Interviewer: The target is crossover junction endodeoxyribonuclease RusA.

Target sequence: MILELPYPPSVNTYWRANGKRRFISKEGVLFKTAVQAICFRDKVGSFGDARLSVNIYIHPRSRRIFDLDNCLKAILDALMSAGVYDDDSQIDMLSIARSTPKPGGSAVVTISEYGTKG

Starting minibinder: QEEDKMELAIWLIIVAEIFMENPKYGKEFKKLGKLFQAYLKTGKKELLEEFRKIARKIANDASKSNKNVKKKVKKAEKEIEKLKKQ

Co-folded model of the target and the binder:
Amino acid sequence: MILELPYPPSVNTYWRANGKRRFISKEGVLFKTAVQAICFRDKVGSFGDARLSVNIYIHPRSRRIFDLDNCLKAILDALMSAGVYDDDSQIDMLSIARSTPKPGGSAVVTISEYGTKG
Amino acid sequence: QEEDKMELAIWLIIVAEIFMENPKYGKEFKKLGKLFQAYLKTGKKELLEEFRKIARKIANDASKSNKNVKKKVKKAEKEIEKLKKQ
């Protein structure tokens, strides 16, 4: 299964703190909402509780260097919230890589079952 | 009802693109996201109608000043019409 998502907010932008409490930011809500709509449009089903392999290519907005792991939390949380899988702990293989820049950025996510050896 | 859910998803994706070009629609887009999620859970017709009002207002407003948005909106309307045909 392959999905093209909008560019994710960084982990530092995804959550906001208001003194004592953390909550999802406006940018985080918008990202999760867009991911849910894309999953619904493309008729993305659920993997349920299967063991998963997840591969992510990030198309940055520019050539500026950024930490790849800053993009992970938003993507994985949004996919779980959209019902693609039940829990991040189902992911046995995770890869993330930089790709070429694109205007506005994007993330290409490939998900398949992992550990299908007989 | 599945056609109505798909219609709302198509609209929400287009409004997301409009918001990315012009953040002045952020408040309305946030409300559309909440209505979409509530409609998926409940199927209440009033949520569907409220969603449609807001989405059409944003699409119409953005289409006046941006021909690319106008083309995208027309393409979406055609796609939604196809969903309602057998």

All structures here are computed, and every effect on binding is predicted rather than measured.

What does p.Lys5Glu + p.Gly26Tyr + p.Phe36Ile do to the binder?

Designer: The modelled interface deteriorates sharply. In the starting design, binder Phe36 rests against target Gln36, Ala37 and Phe40, binder Lys5 also meets Phe40, and binder Gly26 grazes target Lys26. The variant cannot be placed reliably, so losing the broad aromatic ring is only a possible cause. The starting design remains the template, meaning the best design so far, on which each variant is built.

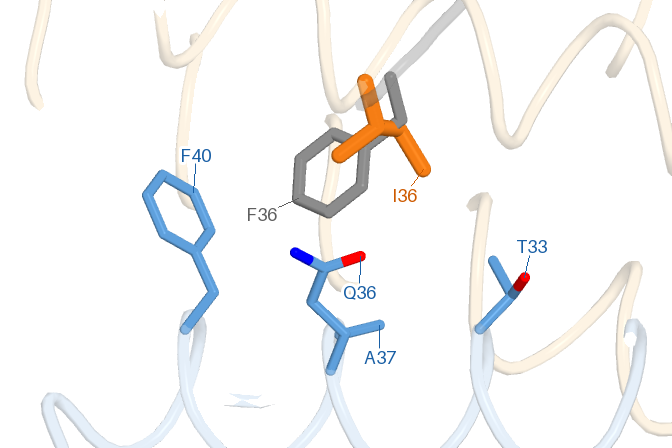
Binder p.Phe36Ile near target Gln36, Ala37 and Phe40, with the old side chain gray, the new one orange and target residues blue. Only one of the repeated predictions is pictured each time, with dashes for its possible hydrogen bonds; the discussion ignores those that don't recur across predictions.

Interviewer: What about p.Ala9Ile + p.Phe19Tyr + p.Phe36Gln?

Designer: It is predicted to impair binding severely, with no dependable pose. Binder Ala9 sits against target Ala37 and Phe40, where isoleucine may be too bulky. Polar glutamine also seems a poor substitute for the ring at 36, and binder Phe19, beside target Leu30, gains a hydroxyl.

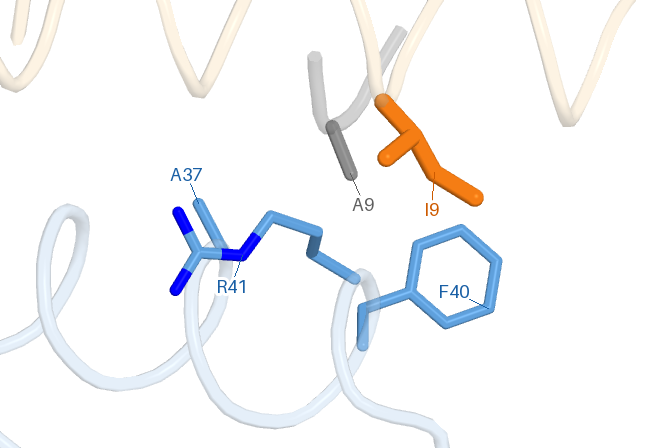
Binder p.Ala9Ile beside target Ala37, Phe40 and Arg41.

Interviewer: And p.Leu12Ile + p.Phe19Arg + p.Met20Lys?

Designer: The modelled interface deteriorates. In the template, binder Leu12 contacts target Thr33 and Ala37, while binder Phe19 and Met20 cover target Leu30 and Pro6 respectively. The new contacts are uncertain, but charged side chains plausibly suit those last two nonpolar partners less well.

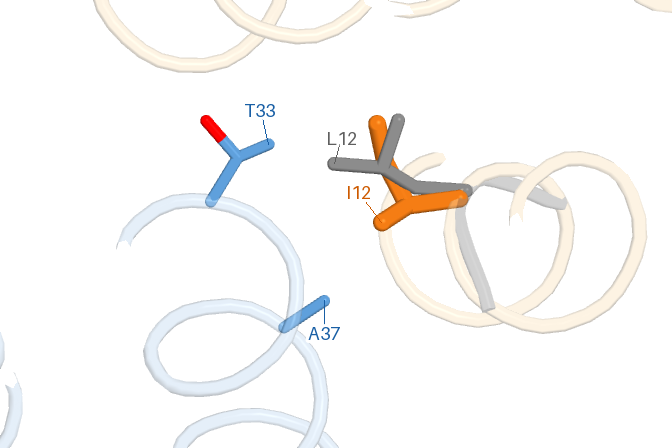
Binder p.Leu12Ile, overlaid on the template's pose, with target Thr33 and Ala37.

Interviewer: How does p.Phe19Tyr + p.Phe29Tyr + p.Gln37Tyr fare?

Designer: This variant is predicted to impair binding, and its placement is unclear. Both binder phenylalanines lie against target Leu30, whose side chain offers a hydroxyl no partner. Replacing binder Gln37 may also sacrifice its hydrogen bond to target Gln36.

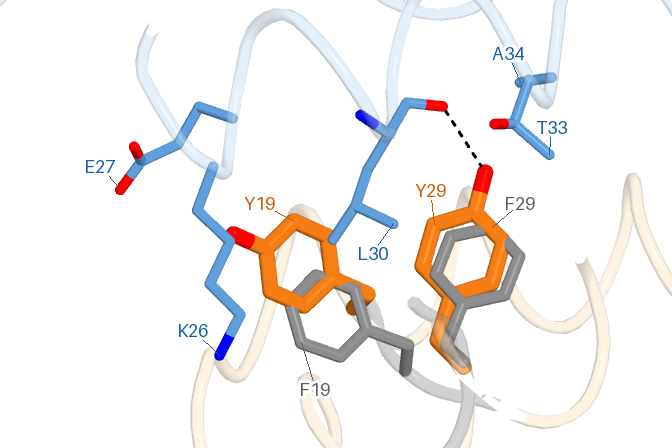
Binder p.Phe19Tyr + p.Phe29Tyr around target Lys26, Glu27 and Leu30.

Interviewer: What happens with p.Met6Arg + p.Gly33Ala + p.Lys74Glu?

Designer: The modelled interface deteriorates, leaving no trustworthy pose. Binder Met6 normally leans on target Phe40 and Arg41. Binder Gly33 skims target Thr33, so even a methyl group might crowd that spot. Binder Lys74, on the fourth helix, has no lasting target contact to lose.

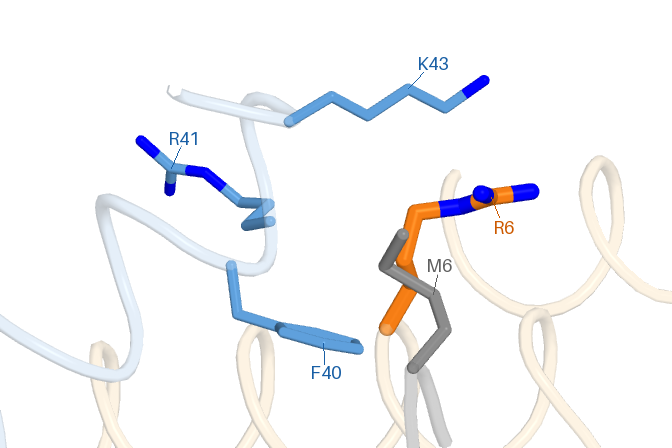
Binder p.Met6Arg with target Phe40, Arg41 and Lys43.

Interviewer: And p.Lys5Leu + p.Ile13Val + p.Phe29Val?

Designer: Together they are predicted to impair binding. Binder Ile13 fits against target Ala37, Ile38 and Arg41, and binder Phe29 against target Leu30. Shrinking both could loosen the packing, though there is no reliable new geometry to confirm it.

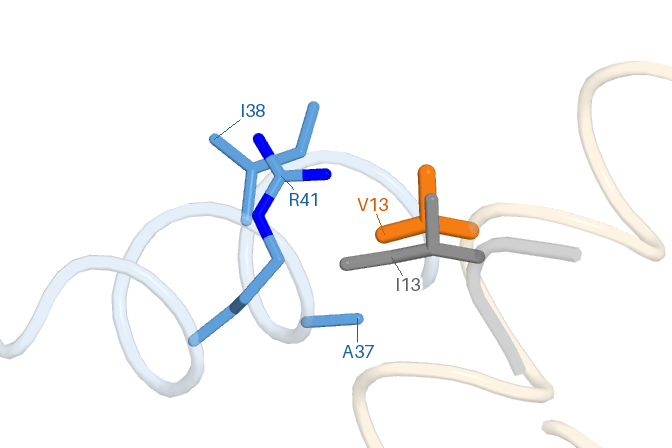
Binder p.Ile13Val facing target Ala37, Ile38 and Arg41.

Interviewer: What comes of p.Glu2Lys + p.Lys5Ile + p.Leu12Phe?

Designer: Here the modelled interface deteriorates, and the binder's position is unresolved. The first two replacements alter its edge near target Phe40. The third puts a rigid ring where binder Leu12 meets target Thr33 and Ala37, perhaps more than that space accepts.

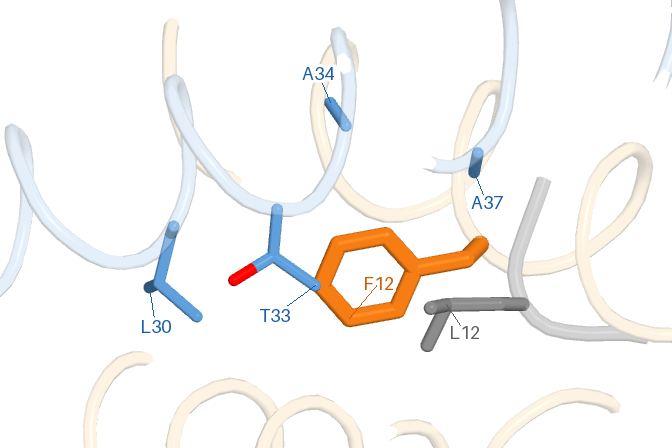
Binder p.Leu12Phe among target Leu30, Thr33, Ala34 and Ala37.

Interviewer: How about p.Glu2Lys + p.Ile13Tyr + p.Gly33Ile?

Designer: That is predicted to impair binding greatly. No convincing pose emerges, but crowding is a reasonable guess: binder positions 13 and 33 both face the target helix, near Ala37 and Thr33 respectively, and both grow considerably.

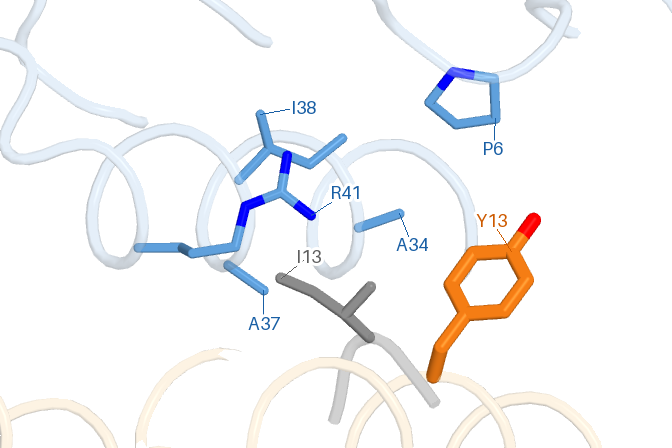
Binder p.Ile13Tyr near target Pro6, Ala37, Ile38 and Arg41.

Interviewer: And p.Lys5His + p.Ala9Leu + p.Leu12Val?

Designer: The modelled interface deteriorates badly, without a settled pose. Binder Ala9 and Leu12 share target Ala37 in the template. Enlarging one while shortening the other may spoil the match between the helical surfaces.

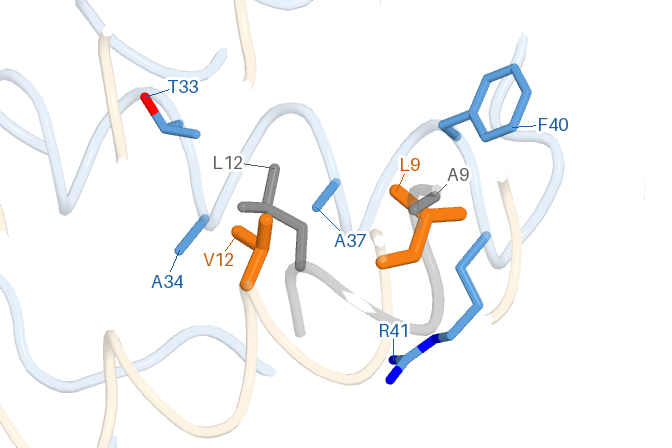
Binder p.Ala9Leu + p.Leu12Val along target Thr33, Ala37 and Phe40.

Interviewer: What does p.Met6Arg + p.Ile13Val + p.Ala16Leu do?

Designer: The modelled interface improves, and this becomes the template. Where methionine met target Phe40 and Arg41, binder Arg6 hydrogen-bonds to the Arg41 backbone and lies against target Lys43, despite their like charges. Binder Val13 keeps isoleucine's partners, and Leu16 just reaches target Pro6 and Ala34, where alanine had no steady contact. Binder Ala9 gains target Arg41, while binder Leu12 loses target Thr33 and binder Phe19 loses target Leu30.

Arg6 and Val13 each appear in an earlier, poorer variant, which makes Leu16 a tempting explanation, but their companions differ and nothing isolates it.

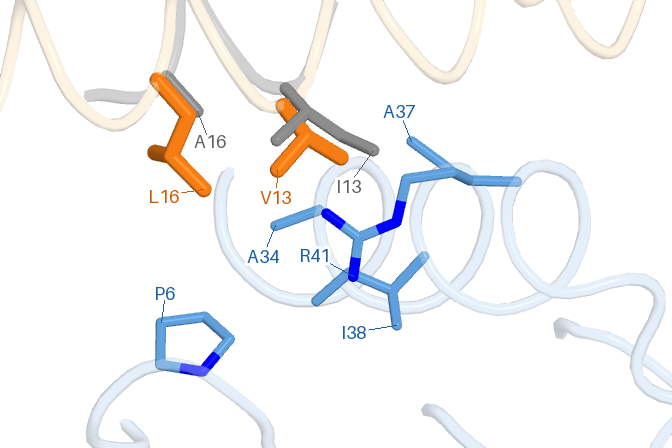
Binder p.Ile13Val + p.Ala16Leu with target Pro6, Ala34, Ala37 and Ile38.

Interviewer: What about p.Ala9Val + p.Met20Arg + p.Phe29Met?

Designer: It is predicted to improve binding greatly, and all three replacements join the template. The pose shifts, with binder Val9 keeping target Ala37 and Arg41 and exchanging Phe40 for Ile38. Binder Met20 only brushes target Gly104 in the previous template, whereas Arg20 forms a salt bridge with target Glu27 and a hydrogen bond to the backbone of target Tyr7. These may outweigh repulsion from nearby target Arg61.

Binder Met29 retains target Leu30, and binder Leu12 regains target Thr33. Binder Lys5 and Arg6 settle against target Arg41, with Arg6 giving up its backbone bond and leaving target Lys43. Snugger packing and new polar anchoring could both contribute.

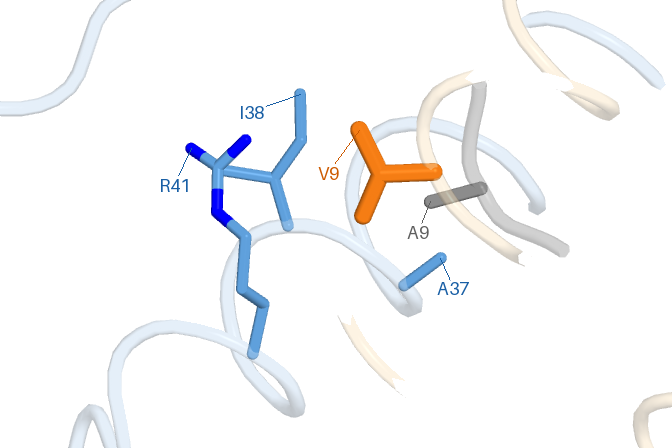
Binder p.Ala9Val by target Ala37, Ile38 and Arg41, with the old binder overlaid on the new pose.

Interviewer: How does p.Glu2Met + p.Val9Gly + p.Lys30Glu compare?

Designer: The modelled interface deteriorates. Binder Gly9 loses target Ile38 and only grazes Ala37, Phe40 and Arg41. The binder shifts, its Leu12 leaving target Ala34 and its Arg6 returning beside positively charged target Lys43. Binder positions 2 and 30 make no steady contact before or after, so suspicion falls on glycine, which removes packing and tends to destabilize helices.

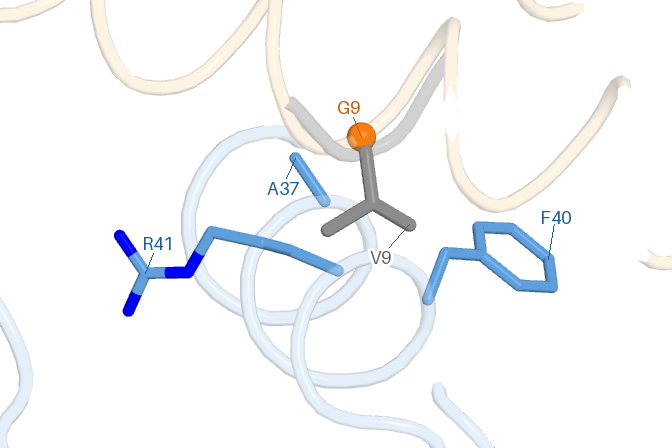
Binder p.Val9Gly near target Ala37, Phe40 and Arg41, with the old binder aligned to the new pose.

Interviewer: And p.Val9Gly + p.Lys30Glu + p.Glu79Asp?

Designer: This too is predicted to impair binding. The pose shifts similarly, and binder Lys5 and Arg6 stop packing against target Arg41, although Arg6 recovers the backbone hydrogen bond. Binder position 79 stays off the interface. The repetition points toward the two shared replacements without separating them.

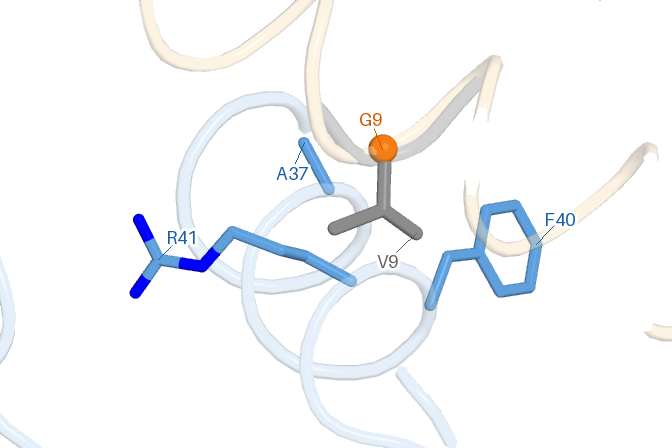
Binder p.Val9Gly and target Ala37, Phe40 and Arg41, with the old binder superposed on the new pose.

Interviewer: What happens with p.Val9Gly + p.Met29Phe + p.Lys30Glu?

Designer: The modelled interface deteriorates sharply, even though binder Glu30 now forms a salt bridge with target Lys26. Binder Phe29 still meets target Leu30, but Gly9 makes only faint contact, and in the shifted pose binder Leu12 and Leu16 lose target Ala34 and Phe31 respectively. The added charge pair apparently cannot repay the lost packing.

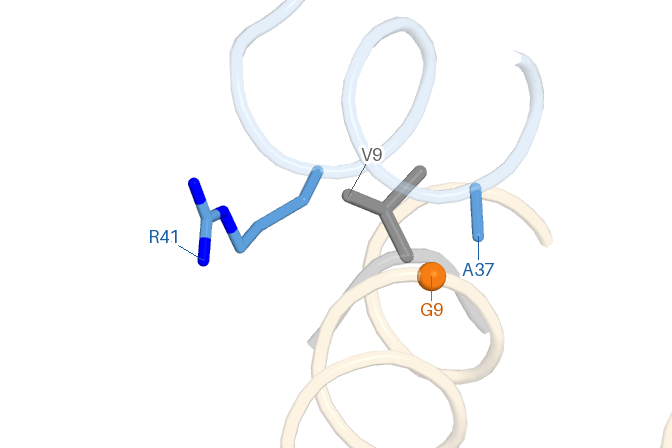
Binder p.Val9Gly beside target Ala37 and Arg41, with the old binder placed on the new pose.

Interviewer: What about p.Val9Leu + p.Met29Val + p.Phe36Tyr?

Designer: It is predicted to impair binding severely. Binder Leu9 keeps valine's partners and adds target Ala34, while binder Val29 adds target Lys26. However, binder Tyr36 retains only target Thr33, losing Gln36 and Ala37. That loss may matter, or leucine may fit awkwardly; the contacts alone don't settle it.

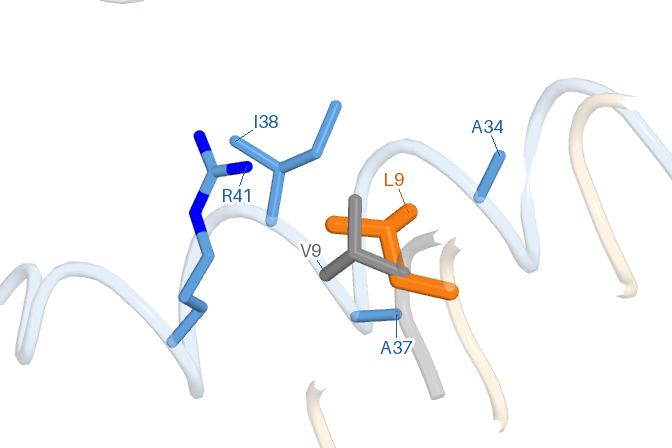
Binder p.Val9Leu against target Ala34, Ala37, Ile38 and Arg41.

Interviewer: And p.Phe19Ala + p.Leu40Met + p.Lys84Arg?

Designer: The modelled interface deteriorates greatly, and the pose becomes uncertain. In the template, binder Phe19 spans target Lys26, Glu27 and Leu30, a surface alanine is unlikely to cover. Binder Leu40 meets target Gln36 and Phe40, where flexible methionine might sit less firmly. Binder Lys84 has no regular target partner.

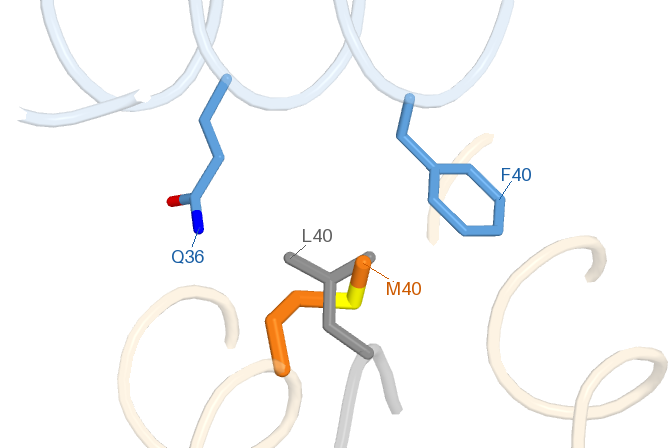
Binder p.Leu40Met next to target Gln36 and Phe40.

Interviewer: How does p.Leu16Ala + p.Gly26Arg + p.Phe36Gln fare?

Designer: The combination is predicted to impair binding heavily, with no reliable placement. In the current template, binder Leu16 nestles among target Pro6, Leu30 and Phe31, so alanine probably leaves a hydrophobic gap. The binder also loses its ring at 36, and its new Arg26 could repel target Lys26.

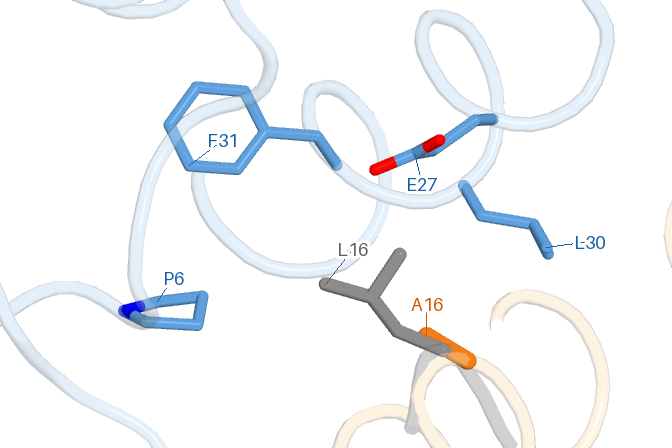
Binder p.Leu16Ala, overlaid on the template's pose, with target Pro6, Leu30 and Phe31.

Interviewer: What comes of p.Phe19Tyr + p.Gly26Lys + p.Phe36Met?

Designer: The modelled interface deteriorates badly. Binder Tyr19 keeps only target Glu27, binder Met36 keeps only target Thr33, and binder Gln37 loses its hydrogen bond to target Gln36. The binder's new Lys26 does contact the target's Lys26, but that seems poor compensation for reduced coverage at both phenylalanine sites.

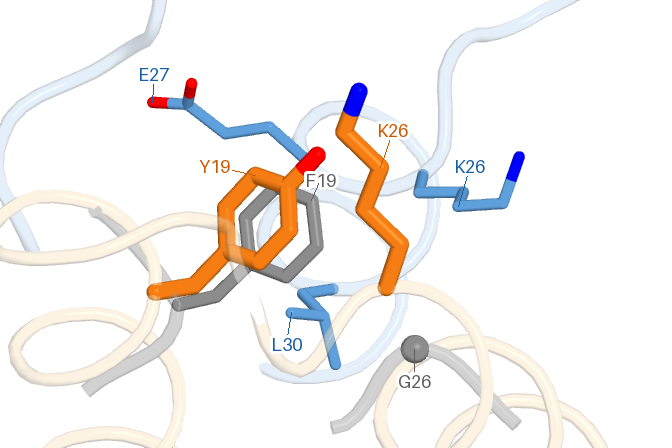
Binder p.Phe19Tyr + p.Gly26Lys near target Lys26, Glu27 and Leu30.

Interviewer: And p.Arg6Met + p.Val9Ala + p.Met29Leu?

Designer: This is predicted to impair binding greatly, and no clear pose survives, although binder Arg20 remains. Restoring the starting residues at 6 and 9 may loosen the fit around target Ile38 and Arg41, while branched leucine may meet target Leu30 differently from methionine.

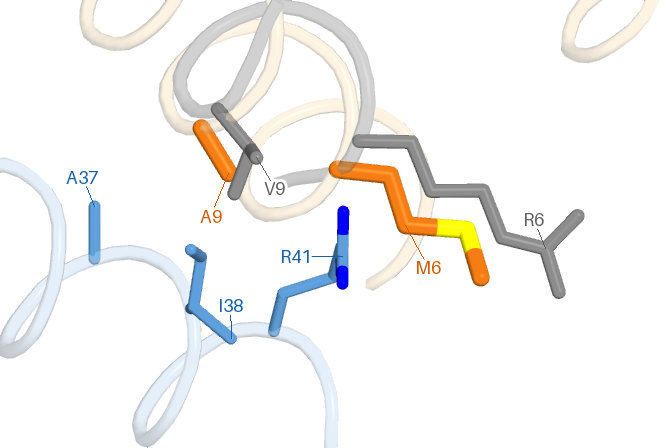
Binder p.Arg6Met + p.Val9Ala with target Ala37, Ile38 and Arg41.

Interviewer: Which design comes out best overall?

Designer: The template carrying p.Met6Arg + p.Ala9Val + p.Ile13Val + p.Ala16Leu + p.Met20Arg + p.Phe29Met. Its interface is confidently modelled, and it is predicted to improve binding greatly over the start.

Final sequence: QEEDKRELVIWLVIVLEIFRENPKYGKEMKKLGKLFQAYLKTGKKELLEEFRKIARKIANDASKSNKNVKKKVKKAEKEIEKLKKQ

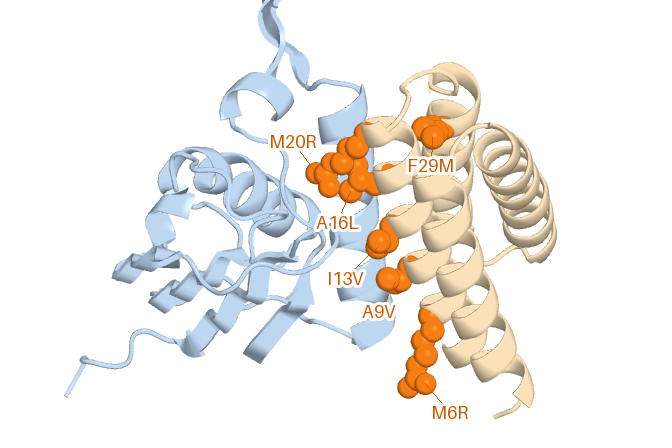
The whole final complex, with the target pale blue, the binder pale orange and side chains that differ from the start as orange spheres.

Interviewer: What does this target want from a binder?

Designer: The predictions favor a closely fitted, mostly nonpolar face along the target helix from Lys26 to Arg41, though no replacement is tested alone. On the binder's first helix, that means compact valine at 9 against target Ala37 and Ile38, leucine at 12 against target Thr33 and Ala34, leucine at 16 reaching target Pro6 and Phe31, and phenylalanine at 19 over target Leu30. On the second helix, they favor methionine at 29 beside target Leu30, phenylalanine at 36 across target Thr33, Gln36 and Ala37, and leucine at 40 against target Phe40.

Polar residues frame that face. Binder Arg20 engages target Glu27 and the Tyr7 backbone, binder Gln37 hydrogen-bonds to target Gln36, and the long side chains of binder Lys5 and Arg6 lie along target Arg41.

The predictions disfavor variants that make binder position 9 smaller or larger than valine, shorten Leu16, replace Phe19 or Phe36 even with tyrosine, or add side chains at Gly26 or Gly33. An extra contact at the rim is not expected to rescue a poorer fit in the middle.